Antibody recognition of a halobacterial output domain

An arginine sits among threonines and histidines in the N-terminal loop of the target, a halobacterial output domain-containing protein from Halobacteria. The binding site ran from this loop across a largely nonpolar helix to a helix rich in acidic residues. The binder was an antibody Fv.

Target: MTLHTTHRSSPVVPRIIELIAEADGVDPTSMTPPLADVVDPDALNELIEHGTDDADRTFEVRFSYRGYEVVVTDDGDVSLE

Starting design: VH: EVQLQESGPGLVKPSQSLSLTCTVTGYSITRRSDWNWLRQLPGNKLEWMGYIDSDGDTYYNPSLKRRISITRDTSKNQFFLQLNSVTTEDTATYYCAREGGIVIPGMDYWGQGTSVTVSS VL: DIQMTQTTSSLSASLGDRVTISCRASQDVSYFLNWYQQKPDGTVKLLIYYASNLYSGVPSRFSGSGSGTDYSLTISNLDQDDIATYFCQQSYNDVLTFGGGTKLEIK

Structure prediction before any mutation:
């Protein structure tokens, strides 16, 4: 049996949107406010990329969106608290 | 600012290999991004050809079978396309592009494109 | 492969108009749908990613919508700079595929 797998990473912005849309039971394309009003995706990318310059350290980015605390780790994992 | 620039011969004879260089400035190709080659065939047909990732692993469009090779030189911050056994059907404008970070899907920086004609 | 279809190959509109460009995927792409602008000189720019998210620096008169297999790009208040060909592209699976493009002309 051949399993179909993708070699692409799961990008952070779609993951945030998917998690919150599912948690709130809403359409991902009509969520308000837009995520970009809360966190600049380019700034988030810059923080993740610079935060991994020290191979011995891990870090995370935290921000509030739609009543959730969004946590993004330096390996690109996303969770809600 | 990230910039990509394609270079290479504009004319290649059938049965030979097509070789192109993408020179990247403003961002290290060893950072977390996927470094893509694409081409635009006649009739506006955009085709994704493959990419090399930040670790140097390569992934190719099955339609190009085993004719394609993507490599890199991290000391020059360049990645390369080689397409073997070309025919006139490989005549296209070739692009290199960065797939944008670990944050968003999509190719956020493109080279200007380079025209390649395969002709006797 | 996931086939992407833009049934309208060219479109003519007036300055200030609102136009909608359609894109259909041969299977559900779960919002993994991007839009690109290709200017006449061949320059390509990302406009919209993940169906409805505006890329940095793109004017807010561009918007994206849709779900499943059916997606749209809307351009409001058309400007001379909008003369271009617009492509949809799915990133749902490993083999990225593009629509055939919709050329926008301003009359």
């Amino acid at each position: 049996m051949t399993l179909h797998t993708t070699h692409r990473s799961s990008p952070v912005v779609p993951r945030i949107i998917e998690l919150i849309a599912e948690a709130d039971g809403v359409d991902p394309t009509s969520m308000t406010p837009p995520l970009a009003d809360v966190v600049d995706p380019d700034a988030l990318n810059e923080l993740i990329e610079h935060g991994t310059d020290d191979a011995d350290r891990t870090f995370e980015v935290r921000f509030s969106y739609r009543g959730y605390e969004v946590v993004v780790t330096d390996d690109g994992d996303v969770s809600l608290e | 600012e990230v910039q990509l620039q394609e270079s290479g011969p504009g004319l290649v004879k059938p049965s030979q290999s097509l070789s192109l260089t993408c020179t990247v400035t403003g961002y290290s190709i060893t950072r977390r991004s996927d470094w893509n080659w694409l081409r635009q065939l006649p009739g506006n047909k955009l085709e994704w050809m493959g990419y090399i990732d930040s670790d140097g692993d390569t992934y190719y469009n099955p339609s190009l079978k085993r004719r394609i090779s993507i490599t890199r030189d991290t000391s020059k911050n360049q990645f390369f396309l080689q397409l073997n056994s070309v025919t006139t059907e490989d005549t296209a404008t070739y692009y290199c592009a960065r797939e944008g970070g670990i944050v968003i899907p999509g190719m956020d920086y493109w080279g200007q494109g380079t025209s390649v004609t395969v002709s006797s | 492969d996931i086939q992407m279809t833009q049934t309208t190959s060219s479109l003519s509109a007036s300055l200030g108009d609102r136009v909608t460009i359609s894109c259909r995927a041969s299977q559900d792409v779960s919002y993994f749908l991007n839009w690109y602008q290709q200017k006449p000189d061949g320059t390509v720019k990302l406009l919209i990613y993940y169906a409805s998210n505006l890329y940095s620096g793109v004017p807010s008169r561009f918007s994206g919508s849709g779900s499943g297999t059916d997606y749209s790009l809307t351009i409001s208040n058309l400007d001379q700079d909008d003369i271009a060909t617009y492509f949809c592209q799915q990133s749902y699976n490993d083999v990225l595929t593009f629509g055939g493009g919709t050329k926008l002309e301003i009359k």

All structures and outcomes here were computed, and none came from an assay. Binder residues carry H: or L: for the heavy or light chain, target residues have no prefix, and numbering is sequential along each chain. Each mutant was built on and compared with the working design, the best so far, which was initially the starting design.

Between the working design and L:S52N/L:D94G, neither was predicted to bind better. In CDR-L2, the asparagine stayed against T29 and added a hydrogen bond to its backbone. In CDR-L3, glycine gave up the aspartate's contacts with T6, H7 and R8. A gain may have offset a loss, or neither mattered much.

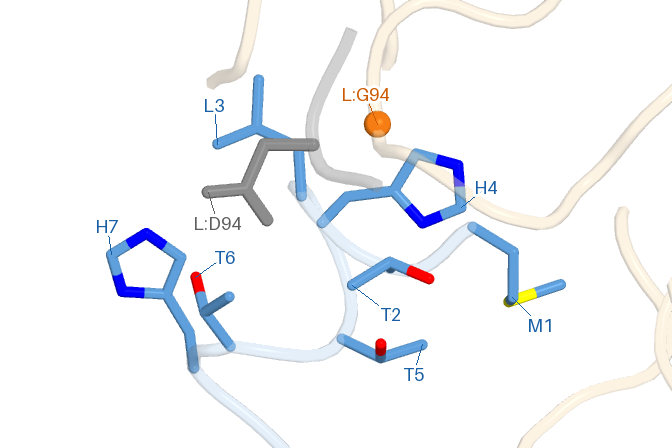
L:D94G beside T6 and H7, with the old side chain gray, the new one orange and target residues blue. Throughout, dashed lines are the polar contacts of just the one model drawn; the text follows the consensus of the predictions, so the two can differ.

Given L:Y50L, the binder was expected to bind worse. The CDR-L2 tyrosine had lain against P14 and I17, whereas leucine met V13 and P14. A broad aromatic ring probably covered this helix better than a shorter, branched side chain.

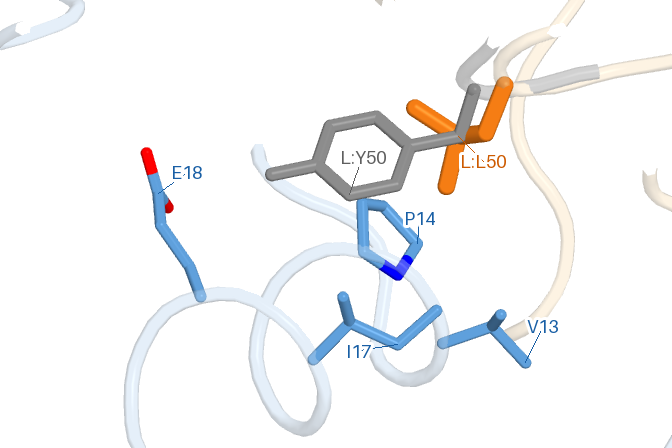
L:Y50L with V13, P14, I17 and E18.

L:D94N left predicted affinity about unchanged. Although similar in shape to aspartate, the neutral asparagine made no lasting contact with the target. The hydrogen bonds to H7 and R8 thus appeared dispensable.

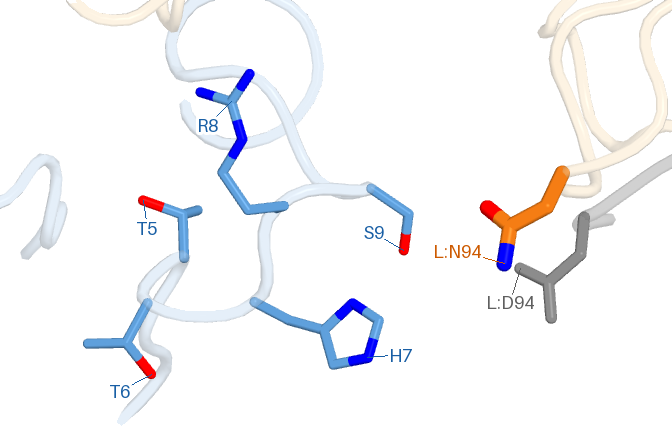
L:D94N near T6, H7 and R8.

The complex with H:V103I was modelled as less tight. This CDR-H3 residue kept its backbone hydrogen bonds to V12 and V13 and its place against P41, L44 and N45, and now also pressed on V12. The extra carbon may have crowded a niche that valine already filled.

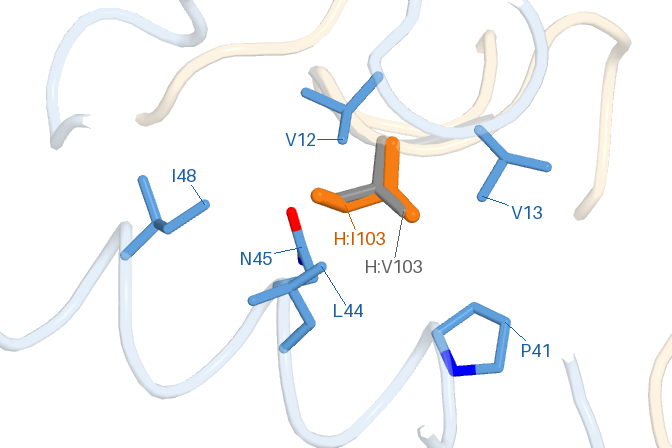
H:V103I among V12, V13, P41, L44 and N45.

H:Y59N/H:V103T made for a worse predicted binder. The asparagine in CDR-H2 lost the tyrosine's contact with H7. Threonine left V12, V13, P41 and L44 and hydrogen-bonded to N45 and E49 as the antibody shifted position. Its hydroxyl may have suited the nonpolar niche poorly, though either change could have been responsible.

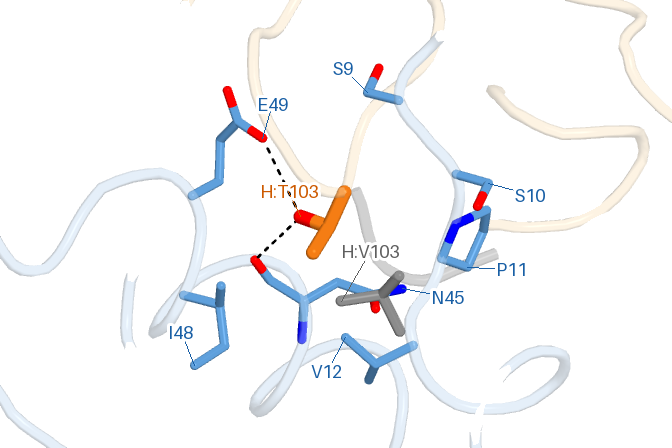
H:V103T with V12, N45, I48 and E49.

The H:I104V/L:Y49K mutant lost a great deal of predicted affinity, and no reliable complex could be modelled. Both original residues, one in CDR-H3 and one in the framework, had rested on V13. Shortening one and charging the other plausibly spoiled that nonpolar contact, but their effects could not be separated.

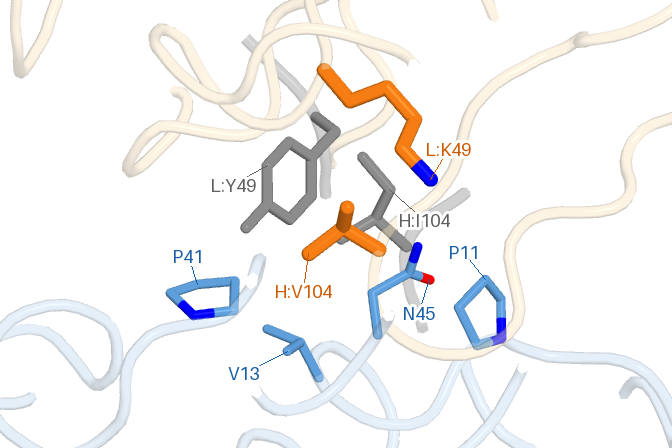
H:I104V and L:Y49K with P11, V13, P41 and N45.

Set side by side, L:D94L and the working design were predicted to bind about equally. Leucine retained only the backbone hydrogen bond to R8. The position seemed to need neither charge nor polarity.

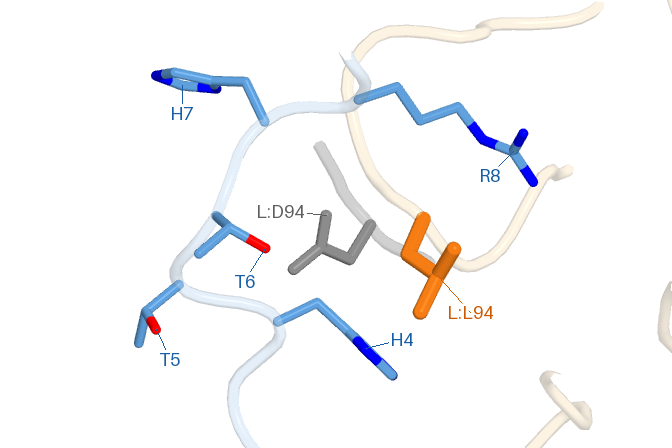
L:D94L near T6, H7 and R8.

With H:Y27V/H:I104T/L:S52L, the binder was expected to bind far worse, and its placement on the target became uncertain. The original residues had contacted E49, V13 and T29, respectively. Suspicion fell on H:I104, replaced in both large losses so far, but it was never changed alone.

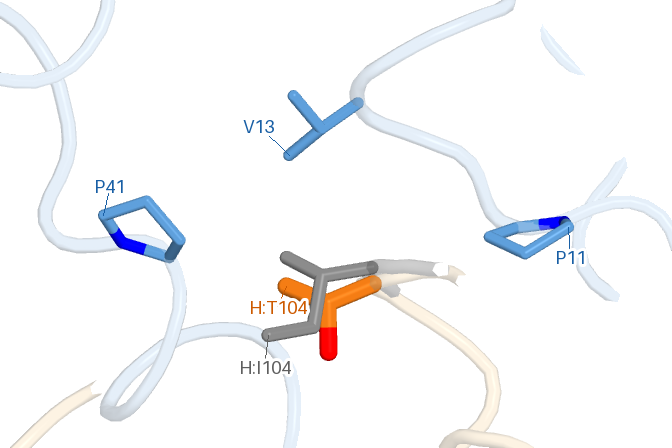
H:I104T with P11, V13 and P41.

L:S52A raised predicted affinity and entered the working design. Alanine sat against T29 just as serine had, so the contacts did not explain the gain. Possibly the serine hydroxyl had been partly buried without a partner.

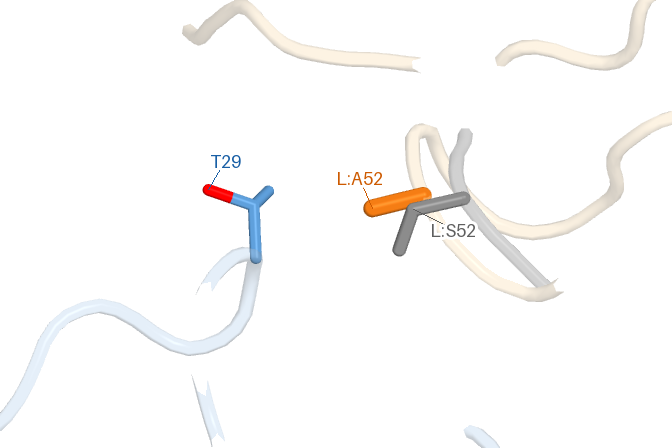
L:S52A beside T29.

The H:G101D complex was computed to be about as tight as that of the working design. The CDR-H3 glycine had grazed N45, and aspartate only brushed P11, forming no salt bridge. Neighbouring H:I102 lost a backbone hydrogen bond to N45 at no evident cost.

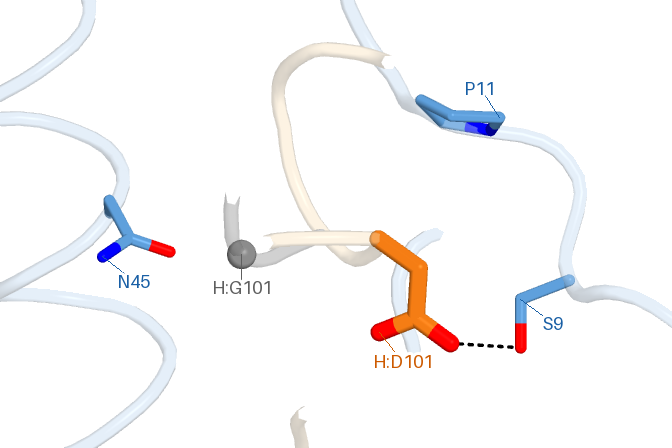
H:G101D with S9, P11 and N45.

L:N53Q made for a better predicted binder and was carried forward. The CDR-L2 asparagine had hardly reached I17, while glutamine, one methylene longer, lay against it. That reach probably accounted for the gain, which came despite lost hydrogen bonds from CDR-L3 to H4 and H7.

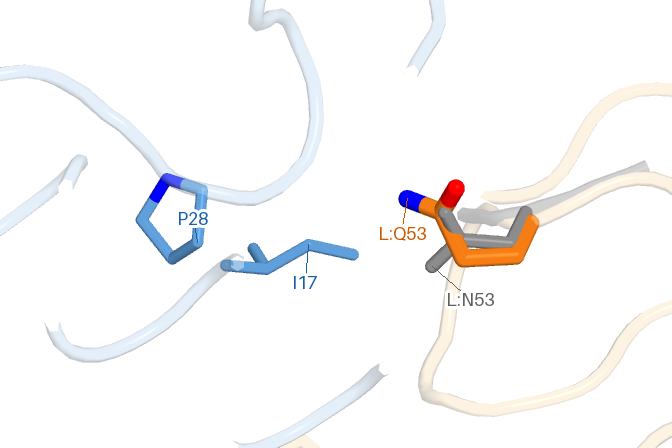
L:N53Q with I17 and P28.

The H:E99D mutant roughly kept its predicted affinity and was not retained. The CDR-H3 glutamate had formed a salt bridge with R8, which the shorter aspartate did not maintain. That bridge apparently contributed little in this setting.

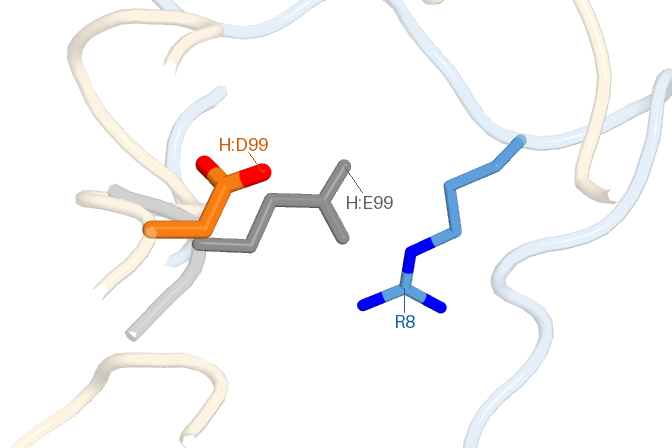
H:E99D near R8.

Of H:G101T/L:F32W and the working design, the mutant was the better predicted binder, and both changes were kept. Threonine settled against N45. In CDR-L1, phenylalanine had met only P14, whereas tryptophan also covered H4 and P11, and the backbones of L:S91 and L:Y92 gained hydrogen bonds to H4. The larger ring may have helped hold the N-terminal loop, though neither change was tested alone.

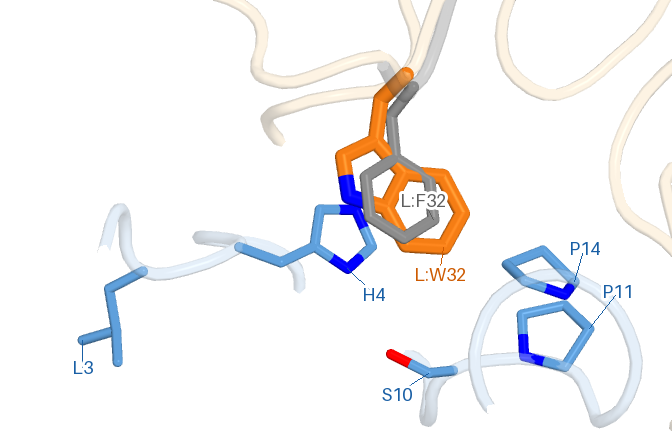
L:F32W with H4, S10, P11 and P14.

Given H:E99D/H:P105D/L:S56N, the binder was expected to bind better, and all three changes joined the working design. H:D105 exchanged the proline's contacts with P11 and P14 for a salt bridge to R8. This time H:D99 bridged to R8 too, and H:D34 came against it, surrounding the arginine with carboxylates. In CDR-L2, asparagine hydrogen-bonded to D40 and D42, where serine had only skimmed D42, while elsewhere H:I104 lost contact with V13. Since H:E99D alone had been neutral, the gain probably required at least one of its companions.

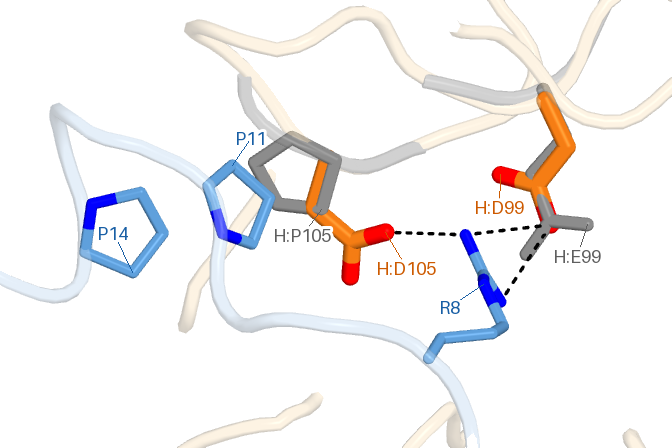
H:P105D and H:E99D with R8, P11 and P14.

H:Y51K had little effect on predicted affinity. The CDR-H2 tyrosine had hydrogen-bonded to H7 and lain against H7 and R8, while lysine found no stable partner. The ring seemed to be peripheral despite those contacts.

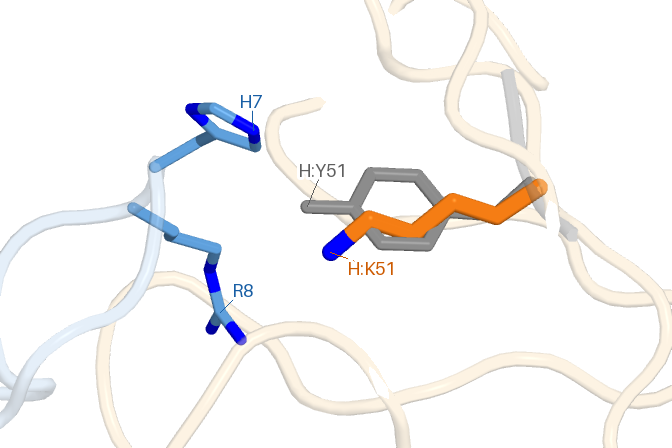
H:Y51K near H7 and R8.

The complex with L:Y31D/L:Y49H was predicted to be far less tight, with no dependable binding geometry. L:Y31 in CDR-L1 had covered P28 and T29, and L:Y49 had covered V13 and P14. Aspartate may have been repelled by nearby E18 and D27, and histidine offered a smaller, more polar ring. L:Y49 had now figured in two large losses, though never alone.

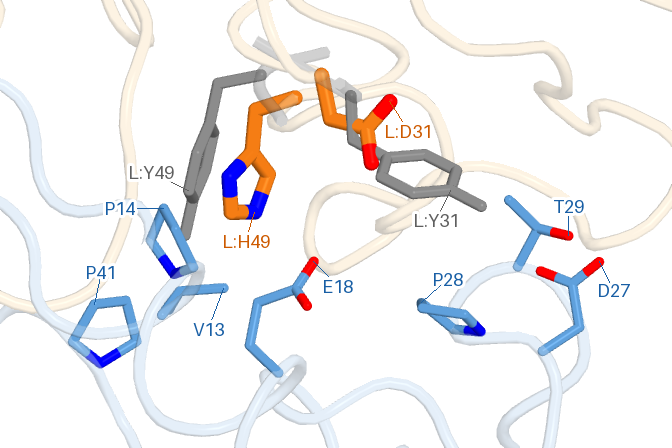
L:Y49H and L:Y31D with V13, P14, E18, D27, P28 and T29.

H:Y51R made for an essentially unchanged binder in the predictions. Like lysine, arginine did not engage the target, and the salt bridge from H:D34 to R8 disappeared. The remaining aspartates may have been enough to hold R8.

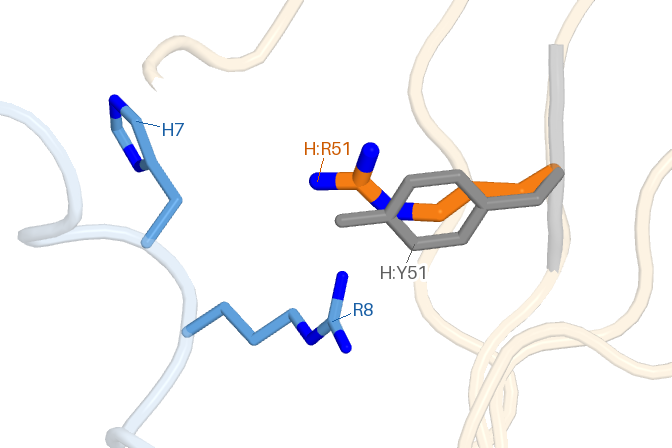
H:Y51R near H7 and R8.

The H:Y27V/H:Y51H/L:Y92R mutant also kept about the same predicted affinity. Valine in CDR-H1 lost a hydrogen bond to N45, and histidine only grazed H7. In CDR-L3, arginine held on to L3 but released H4 and T5. These contacts seemed expendable, which also made H:Y27V a less likely cause of the earlier large loss.

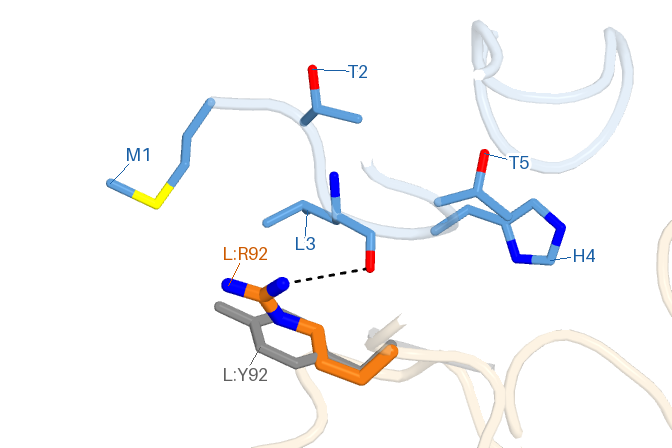
L:Y92R with L3, H4 and T5.

The best design overall carried H:E99D/H:G101T/H:P105D and L:F32W/L:S52A/L:N53Q/L:S56N. It was predicted to bind far better than the starting design, with a confidently modelled interface.

Final design: VH: EVQLQESGPGLVKPSQSLSLTCTVTGYSITRRSDWNWLRQLPGNKLEWMGYIDSDGDTYYNPSLKRRISITRDTSKNQFFLQLNSVTTEDTATYYCARDGTIVIDGMDYWGQGTSVTVSS VL: DIQMTQTTSSLSASLGDRVTISCRASQDVSYWLNWYQQKPDGTVKLLIYYAAQLYNGVPSRFSGSGSGTDYSLTISNLDQDDIATYFCQQSYNDVLTFGGGTKLEIK

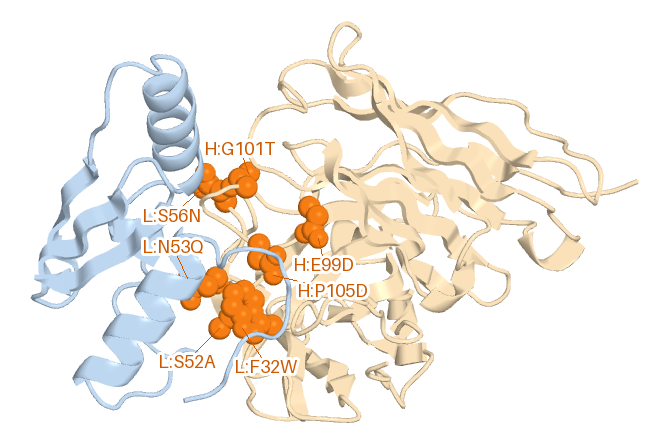
The whole final complex, with the target pale blue, the binder pale orange and side chains that differ from the start as orange spheres.

The predictions favored a binder that covered the target's nonpolar stretch from P11 to I17 closely. They preferred valine at H:103, bonded through its backbone to V12 and V13 and fitted against P41, L44 and N45. They also preferred tyrosine at L:50, glutamine at L:53 to reach I17, and a small alanine at L:52 against T29. With support only from combined changes, they favored tryptophan at L:32 over H4, P11 and P14, threonine at H:101 against N45, aspartates at H:99 and H:105 around R8, and asparagine at L:56 beside D40 and D42.

The changes to avoid were a bulkier or probably a more polar residue at H:103, and leucine in place of the ring at L:50. H:I104, L:Y49 and L:Y31 seemed best left alone, since every mutant that altered one suffered a large predicted loss, although none was isolated. H:51 and L:94, which faced the loop around H7, accepted very different side chains with neither predicted gain nor loss.